# Mutating a nanobody against a Streptomyces phosphopantetheine-binding protein

The target was a phosphopantetheine-binding protein from Streptomyces gilvifuscus, or possibly one domain of it. The site was a largely helical surface of leucines, alanines and a valine, bordered by glutamates and loops.

Target sequence: VFDSADAATQPGTEAEQLIADIWSEVLDLPGLDIHTNFFALGGHSLLATRIVSRLRAALNTDIPLALIFDNPTIHTMAIALEELLLETVAEPTAADGASIERTPS

Starting nanobody (VHH): QVQLVESGGALVQPGGSLRLSCAASGFTSGFGIARWYRQAPGKEREWVAGMRSLLGIISYEDSVKGRFTISRDDARNTVYLQMNSLKPEDTAVYYCNVESGGNYWGQGTQVTVSS

In silico complex, binder last:
């Protein structure tokens, strides 16, 4: 029997790394496996709210709370986050700022 | 006071190349998301390319993929669009858009691809 947790579980993308860092801080658990279910680690709704709040601040983007409930591993959450952020790359999500040079809709 | 100024638009022959620049000022923490749009006469504005400063997320509209490259220079606070293998269909006014605490637009720069 081999110990695959260290070899297979480390973050492989920047999104996975960001999420892993936030989960580690909020859960007070180092070395998280990217495939382990948030709820199996002792996660619950208050901790989920803290995680999403930190993601929102880090990315300056309105990340829905559902992201973690629907995608409860670092790996699946990273995929969903990247998909969400790709959508924001194509379409503005914030209200128009002070720019008076807005072109027509 | 946020300002975006595009430059680099020109008349070029089909197959040619052009680099657009979008110089940004007045942002306190740099770009959140930078985008390029274009609008041909009588058509709706369409998204061309975008990038997010964090996580290295970059995406392109299908018709420009492989020909256009969005990039940025953090030191100059400038976003670029490198356009290669230009086609008459790429003729449009190109607009820079930045989302950072708000959603801001430049005035546009004209690109014309004609033989």
């Amino acid at each position: 029997v081999f110990d695959s947790a260290d070899a297979a579980t480390q973050p492989g993308t920047e999104a996975e790394q960001l999420i892993a860092d936030i989960w580690s801080e909020v859960l007070d658990l180092p070395g998280l496996d990217i495939h382990t279910n948030f709820f199996a680690l002792g996660g619950h709704s208050l901790l989920a709210t803290r995680i999403v709040s930190r993601l929102r601040a880090a990315l300056n983007t309105d990340i829905p709370l559902a992201l973690i409930f629907d995608n409860p591993t670092i790996h699946t959450m990273a995929i969903a986050l990247e998909e969400l952020l790709l959508e924001t790359v194509a379409e503005p999500t914030a209200a128009d700022g002070a720019s008076i040079e807005r072109t027509p809709s | 006071q946020v300002q975006l100024v595009e430059s680099g638009g020109a008349l070029v022959q089909p197959g040619g190349s052009l680099r657009l620049s979008c110089a940004a000022s007045g942002f306190t923490s740099g770009f959140g998301i930078a985008r390029w749009y274009r609008q041909a006469p009588g058509k709706e504005r369409e998204w061309v390319a975008g990038m997010r400063s964090l996580l290295g997320i970059i995406s392109y509209e299908d018709s420009v993929k492989g020909r256009f490259t969005i990039s940025r220079d953090d030191a100059r606070n400038t976003v670029y669009l490198q356009m290669n293998s230009l086609k008459p269909e790429d003729t449009a006014v190109y607009y820079c858009n930045v989302e950072s605490g708000g959603n801001y637009w430049g005035q546009g720069t004209q690109v014309t691809v004609s033989s």

All structures and binding effects were computed rather than measured, and could be mistaken. Numbering is sequential along each chain and follows no antibody scheme.

At the start, the binder's CDR2 laid Leu54, Leu55 and Ile57 across a patch including target Leu59, Leu85 and Leu86. Ile33 and Arg35 of CDR1 met target Thr88 and Val89, while framework Tyr37 and Trp47 hydrogen-bonded to the target backbone nearby. Each design was made from the best so far, the working design.

## Gly50Leu

The Gly50Leu variant was predicted to bind far less strongly than the starting nanobody. Gly50, in CDR2, had only grazed target Val89, and with leucine no reliable pose emerged. There was probably too little room for a bulky side chain, and glycine stayed.

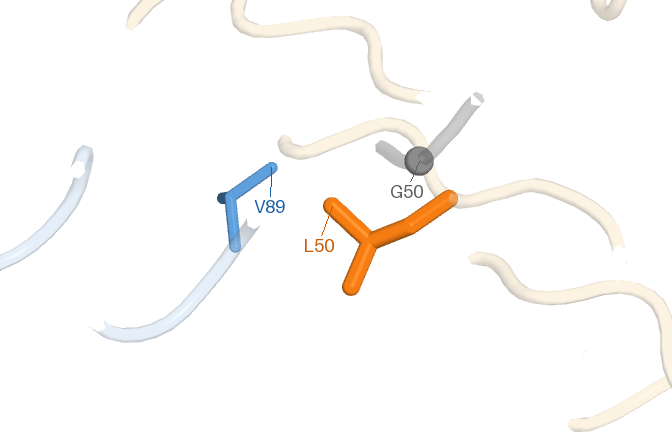
Gly50Leu beside target Val89, with the old residue gray, the new one orange and the target blue. Only one of the repeated predictions is pictured each time, with dashes for its possible hydrogen bonds; the text counts only contacts that most of the models share.

## Arg52Ala + Leu55Phe + Glu99Arg

Making Arg52Ala + Leu55Phe + Glu99Arg improved predicted binding. In a shifted pose, Ala52 gave up the arginine's hydrogen bonds, but Phe55 added target Leu18, Leu81 and Leu85 to leucine's packing partners, Glu14, Ala15 and Leu59. In CDR3, position 99 exchanged contacts with target Pro92 through Ala94 for a salt bridge to Glu91.

An aromatic ring plausibly covered the leucine-rich patch more fully, though no single mutation could be credited. This became the working design.

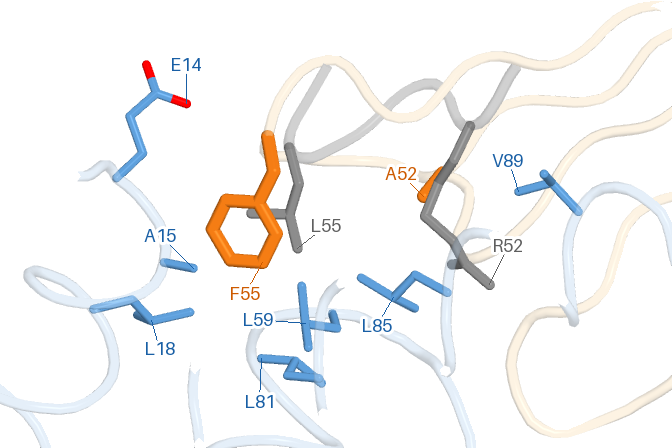
Leu55Phe and Arg52Ala with target Leu18, Leu59, Leu81, Leu85 and Val89.

## Phe55Val + Arg99Phe + Ser100Gln

With Phe55Val + Arg99Phe + Ser100Gln, the nanobody was expected to bind less avidly. The pose shifted, and the smaller Val55 reached only target Ala15 and Leu85. Phe99 and Gln100 settled against target Asn60, but the salt bridge to Glu91 was gone. The new loop contacts apparently did not repay these losses, and the mutations were dropped.

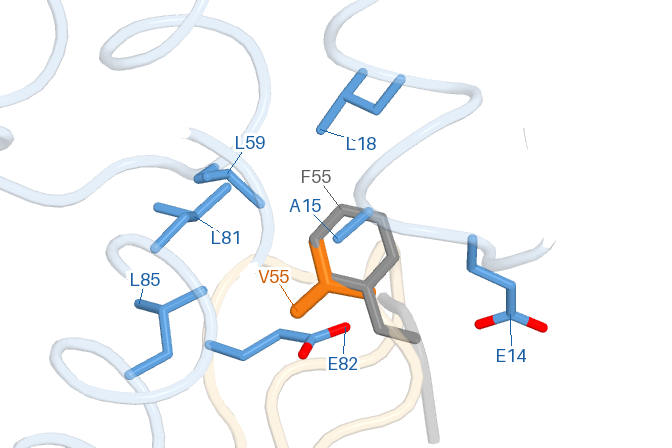
Phe55Val with target Ala15, Leu18, Leu59 and Leu85.

## Gly32Ser + Gly50Ser + Ser53Asp

For Gly32Ser + Gly50Ser + Ser53Asp, the binding prediction was strongly unfavorable. Both glycines had lightly touched the target, and binder Ser53 had hydrogen-bonded to the backbone of target Leu59. The variant could not be placed with confidence and was discarded. Crowding at 50 was one possible cause; another was that charged aspartate cannot donate a hydrogen bond as serine's hydroxyl does.

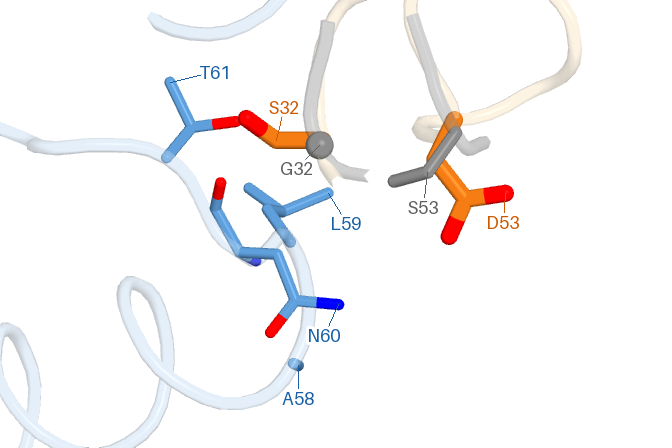
Gly32Ser and Ser53Asp laid onto the earlier pose, beside target Ala58 through Thr61.

## Gly32Pro

Modelled binding was impaired by Gly32Pro. The CDR1 proline rested against target Leu59 and Asn60, which glycine had only brushed, and binder Ser100 gained a hydrogen bond to Asn60. However, binder Arg99 lost its salt bridge to target Glu91. Proline's constrained backbone may have disturbed the neighboring loops, and it was not kept.

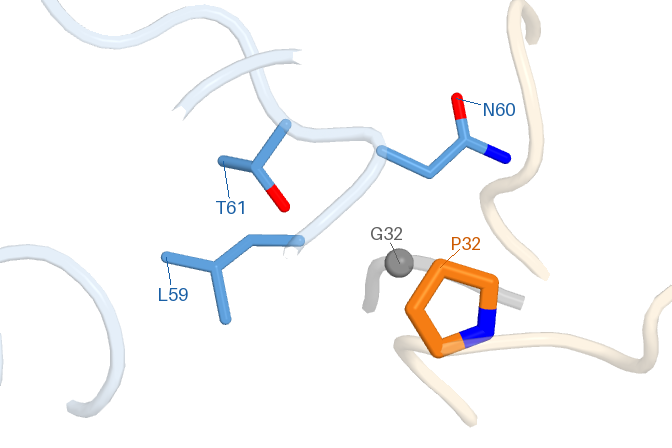
Gly32Pro with target Leu59, Asn60 and Thr61.

## Gly32Ala + Ile57His + Ser100Thr

The Gly32Ala + Ile57His + Ser100Thr variant bound far worse in the prediction and was set aside. No dependable pose was found. Of the three original residues, only Ile57 had made substantial contact, lying along target Glu82, Leu85, Leu86 and Val89. Polar histidine on that mostly greasy helix face was a likely culprit, though it was not tested alone.

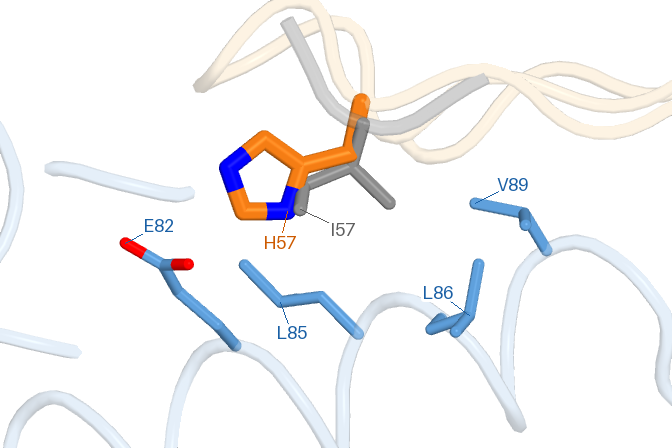
Ile57His laid onto the earlier pose, with target Glu82, Leu85, Leu86 and Val89.

## Ile33Pro

The Ile33Pro variant seemed, as modelled, to bind less strongly than the working design. Proline still sat against target Thr88 and Val89. Elsewhere, binder Tyr37 and Arg99 lost their polar links to target Glu91, and binder Ile57 lost its packing against Val89. Isoleucine, which stayed, may have helped to position these other contacts.

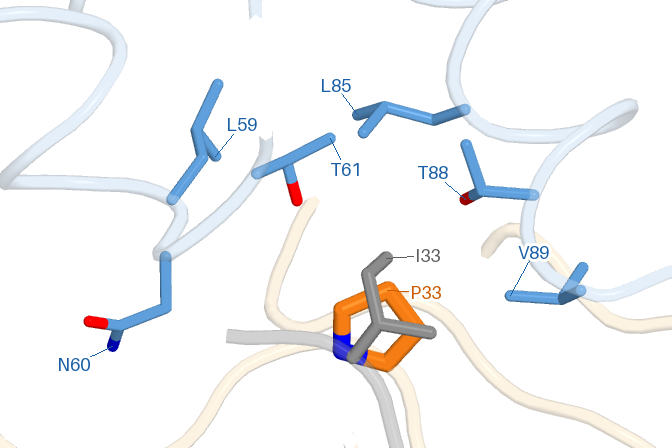
Ile33Pro with target Leu85, Thr88 and Val89.

## Ala52Gly + Ile57Pro

Introducing Ala52Gly + Ile57Pro brought a steep decline in predicted binding. Binder Ala52 had contributed little contact, whereas Ile57 had covered the target helix around Leu85 and Leu86. Without a trustworthy pose the cause remained open, but glycine loosens a backbone and proline restricts it, so CDR2 may have changed shape. Neither was retained.

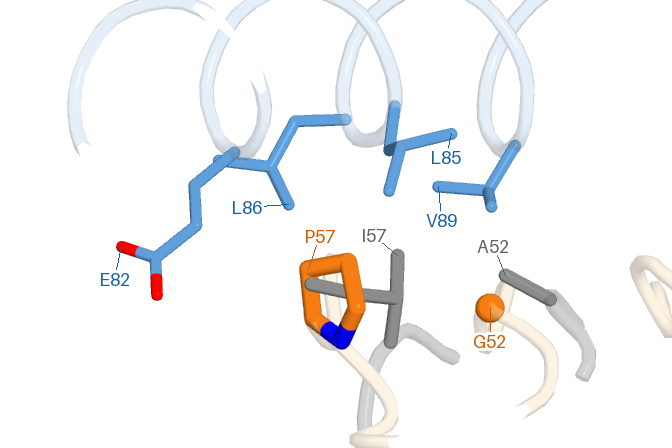
Ile57Pro and Ala52Gly with target Glu82, Leu85, Leu86 and Val89.

## Leu54Arg

With Leu54Arg, the nanobody was predicted to bind more avidly. The pose shifted, and this CDR2 residue kept its contact with target Leu59 while adding a salt bridge to Glu14. Arginine probably suited the edge of the patch because its aliphatic stem could stand in for leucine while its charged tip reached the acid. This became the working design.

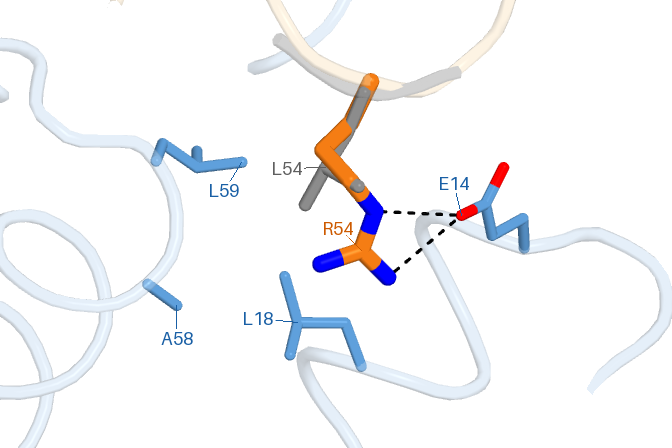
Leu54Arg with target Glu14, Leu18, Ala58 and Leu59.

## Arg35Asp

The computed verdict on Arg35Asp was strongly unfavorable for binding. In the working design, Arg35 had hydrogen-bonded to the backbone of target Thr88, leaned on Val89 and formed a salt bridge with Glu91. Aspartate gave no credible pose. It was presumably too short for those contacts and repelled by the glutamate, and arginine stayed.

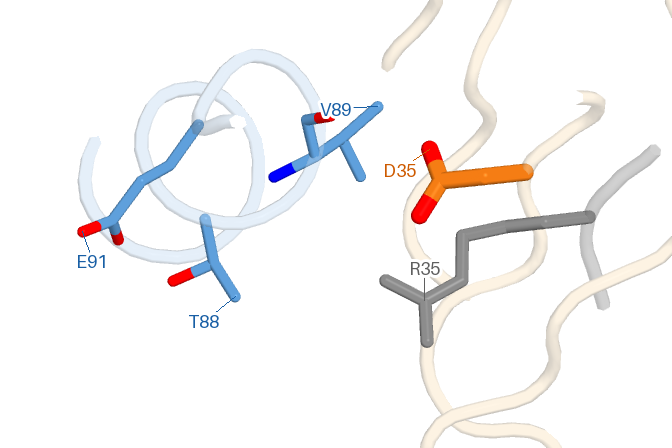
Arg35Asp with target Thr88, Val89 and Glu91.

## Arg35Gly + Ser53Ile + Arg54Gly

Predicted binding was severely impaired by Arg35Gly + Ser53Ile + Arg54Gly. In a shifted pose, binder positions 35 and 53 lost steady contact, and Gly54 merely skimmed target Glu14. Binder Phe55 also let go of target Leu18, although binder Phe31 picked up Leu59. Removing two salt bridges likely mattered, but the effects could not be separated. All three mutations were dropped.

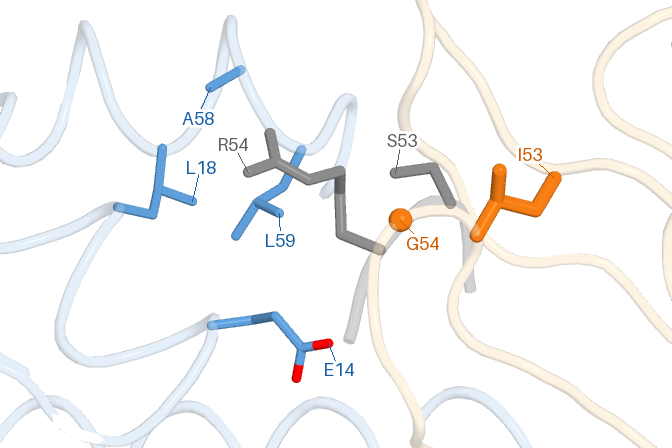
Arg54Gly and Ser53Ile with target Glu14, Leu18, Ala58 and Leu59.

## Phe55Lys

The Phe55Lys variant was computed to bind far worse. Phenylalanine had contacted four target leucines as well as Glu14 and Ala15; lysine held no steady contact, and the nanobody adopted a different pose. Burying a charge among leucines was probably too costly. Phe55 remained.

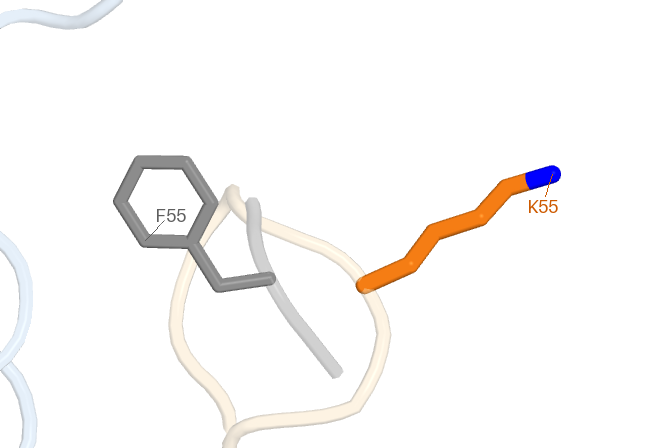
Phe55Lys, with the earlier binder laid onto the variant's pose.

## Thr28Leu + Gly32Tyr

The Thr28Leu + Gly32Tyr variant appeared in the prediction to bind more strongly, and became the working design. Neither new CDR1 residue touched the target steadily, so their own contacts did not explain the gain.

As the pose shifted, binder Phe31 came to rest on target Leu59 and Leu85, and binder Arg54 packed against Glu14. The binder gave up hydrogen bonds from Ser29 and Ser53, and packing from Ala52. An indirect repositioning of CDR1 was plausible, with either mutation or both responsible.

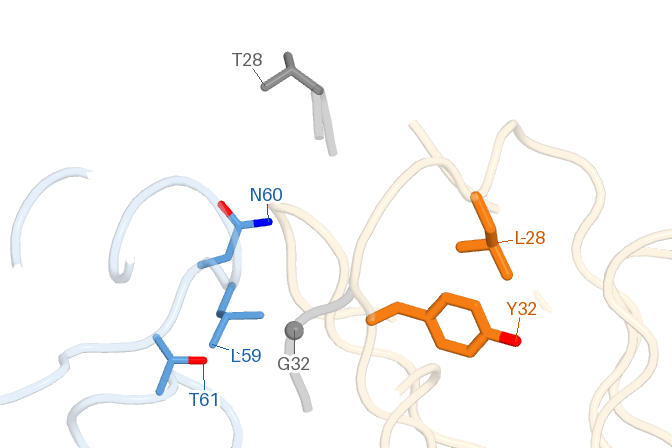
Gly32Tyr and Thr28Leu with target Leu59, Asn60 and Thr61.

## Ile57Arg + Asn103Tyr

The change to Ile57Arg + Asn103Tyr produced a large decline in expected binding and was not kept. In a shifted pose, Arg57 formed a salt bridge with target Glu82 and still touched Leu86, but lost Leu85 and Val89. CDR3 position 103 made no steady contact before or after. The new charge pair seemed a poor trade for isoleucine's hydrophobic packing, though an indirect effect of Tyr103 remained possible.

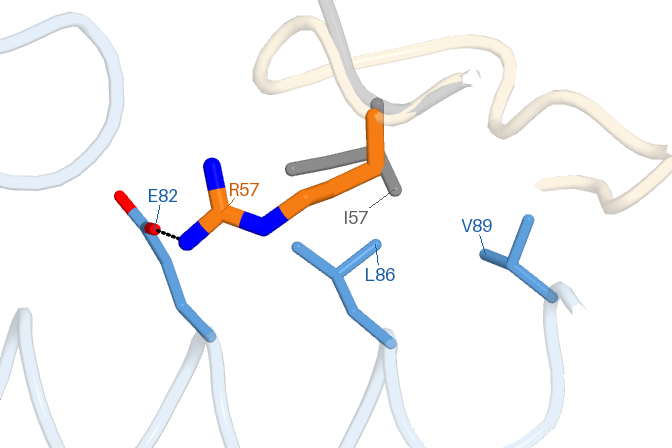
Ile57Arg with target Glu82, Leu86 and Val89, the earlier binder laid onto the variant's pose.

## Ile33Trp + Asn103Ile

With Ile33Trp + Asn103Ile, the nanobody was expected to bind far less avidly. Trp33 kept isoleucine's contacts with target Thr88 and Val89, and Ile103 found no steady partner. The pose shifted, however, and binder Phe31 lost target Leu59 and Leu85, even as binder Arg54 and Phe55 each picked up a leucine. The bulky indole may have levered CDR1 away. Both mutations were discarded.

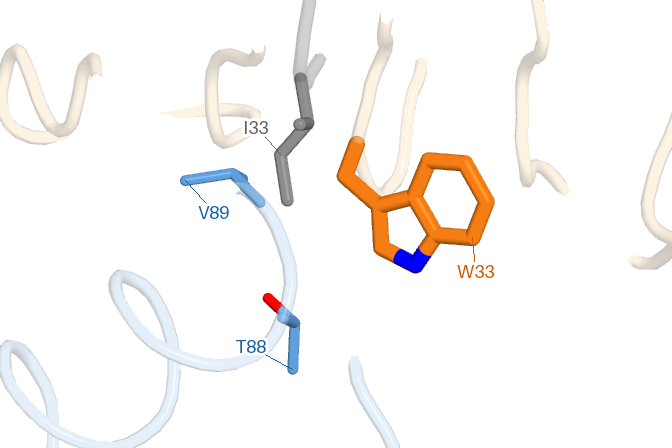
Ile33Trp with target Thr88 and Val89.

## Phe31Ile

Phe31Ile was predicted to be strongly unfavorable for binding. The CDR1 isoleucine kept target Leu59 but exchanged Leu85 for Leu18, and the backbone of binder Phe55 lost its hydrogen bond to target Glu14. These modest changes did not fully explain so large a drop, although a flat ring may have fitted better than a branched chain. Phe31 stayed.

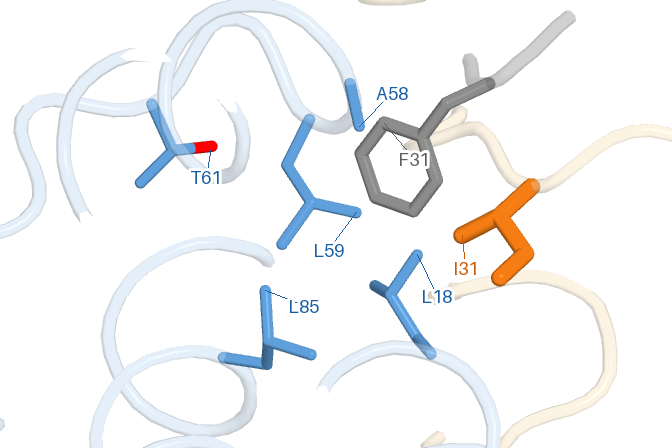
Phe31Ile with target Leu18, Leu59 and Leu85.

## Phe31Trp + Gly50Thr + Ile57Ser

Modelled binding was greatly impaired by Phe31Trp + Gly50Thr + Ile57Ser, and the working design stood. No reliable pose emerged. The mutations enlarged the ring that had lain on target Leu59 and Leu85, added bulk beside Val89, and put a small polar residue where isoleucine had covered the helix. Any of them could have contributed.

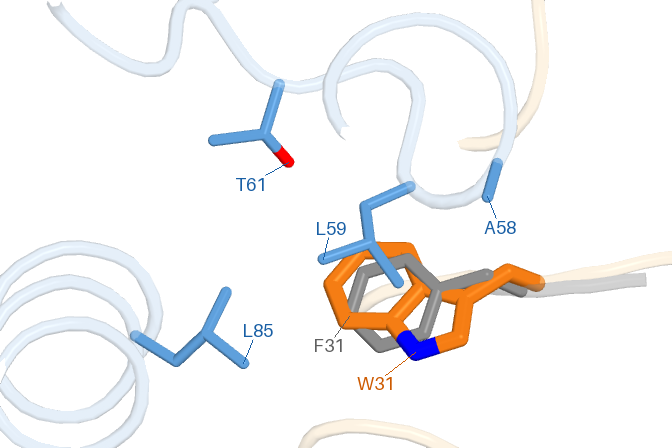
Phe31Trp laid onto the earlier pose, with target Ala58, Leu59, Thr61 and Leu85.

## The final design

The best design carried Thr28Leu + Gly32Tyr + Arg52Ala + Leu54Arg + Leu55Phe + Glu99Arg. It was predicted to bind far better than the start, with a confidently modelled interface.

Final sequence: QVQLVESGGALVQPGGSLRLSCAASGFLSGFYIARWYRQAPGKEREWVAGMASRFGIISYEDSVKGRFTISRDDARNTVYLQMNSLKPEDTAVYYCNVRSGGNYWGQGTQVTVSS

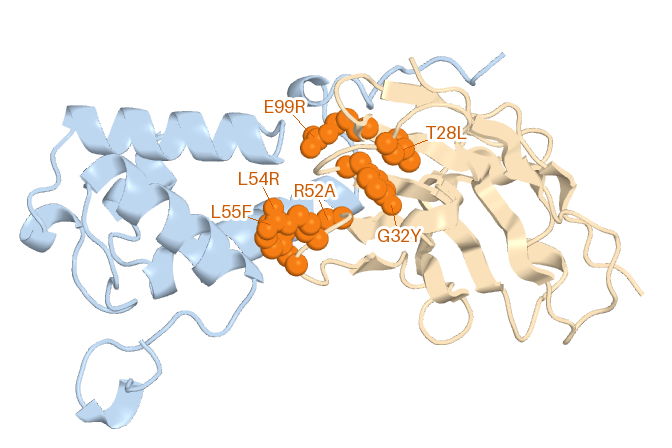
The final complex, with the target pale blue, the binder pale orange and the mutated side chains as orange spheres.

## What this target wants from a binder

The predictions favored hydrophobic cover for the target's leucine patch: phenylalanine at binder 55 over Leu18, Leu59 and Leu85, another at 31 sharing Leu59 and Leu85, and isoleucine at 57 along Leu85, Leu86 and Val89. Binder Ile33 and Trp47 added packing around target Val89.

At the polar rim they favored arginines. In the final model, binder Arg54 paired with target Glu14, and binder Arg35 hydrogen-bonded to the backbone of Thr88. Binder Arg99, never tested alone, ended up hydrogen-bonded to target Asn60 and Thr61.

The predictions argued against lysine at binder 55, aspartate at 35, isoleucine at 31 and proline at 32 or 33. Every design replacing Gly50 or Ile57 also fared far worse, although only Gly50Leu was tested singly. Overall, they favored adding a salt bridge where the hydrophobic packing survived, as at 54, and disfavored the design that gave up packing to gain one at 57.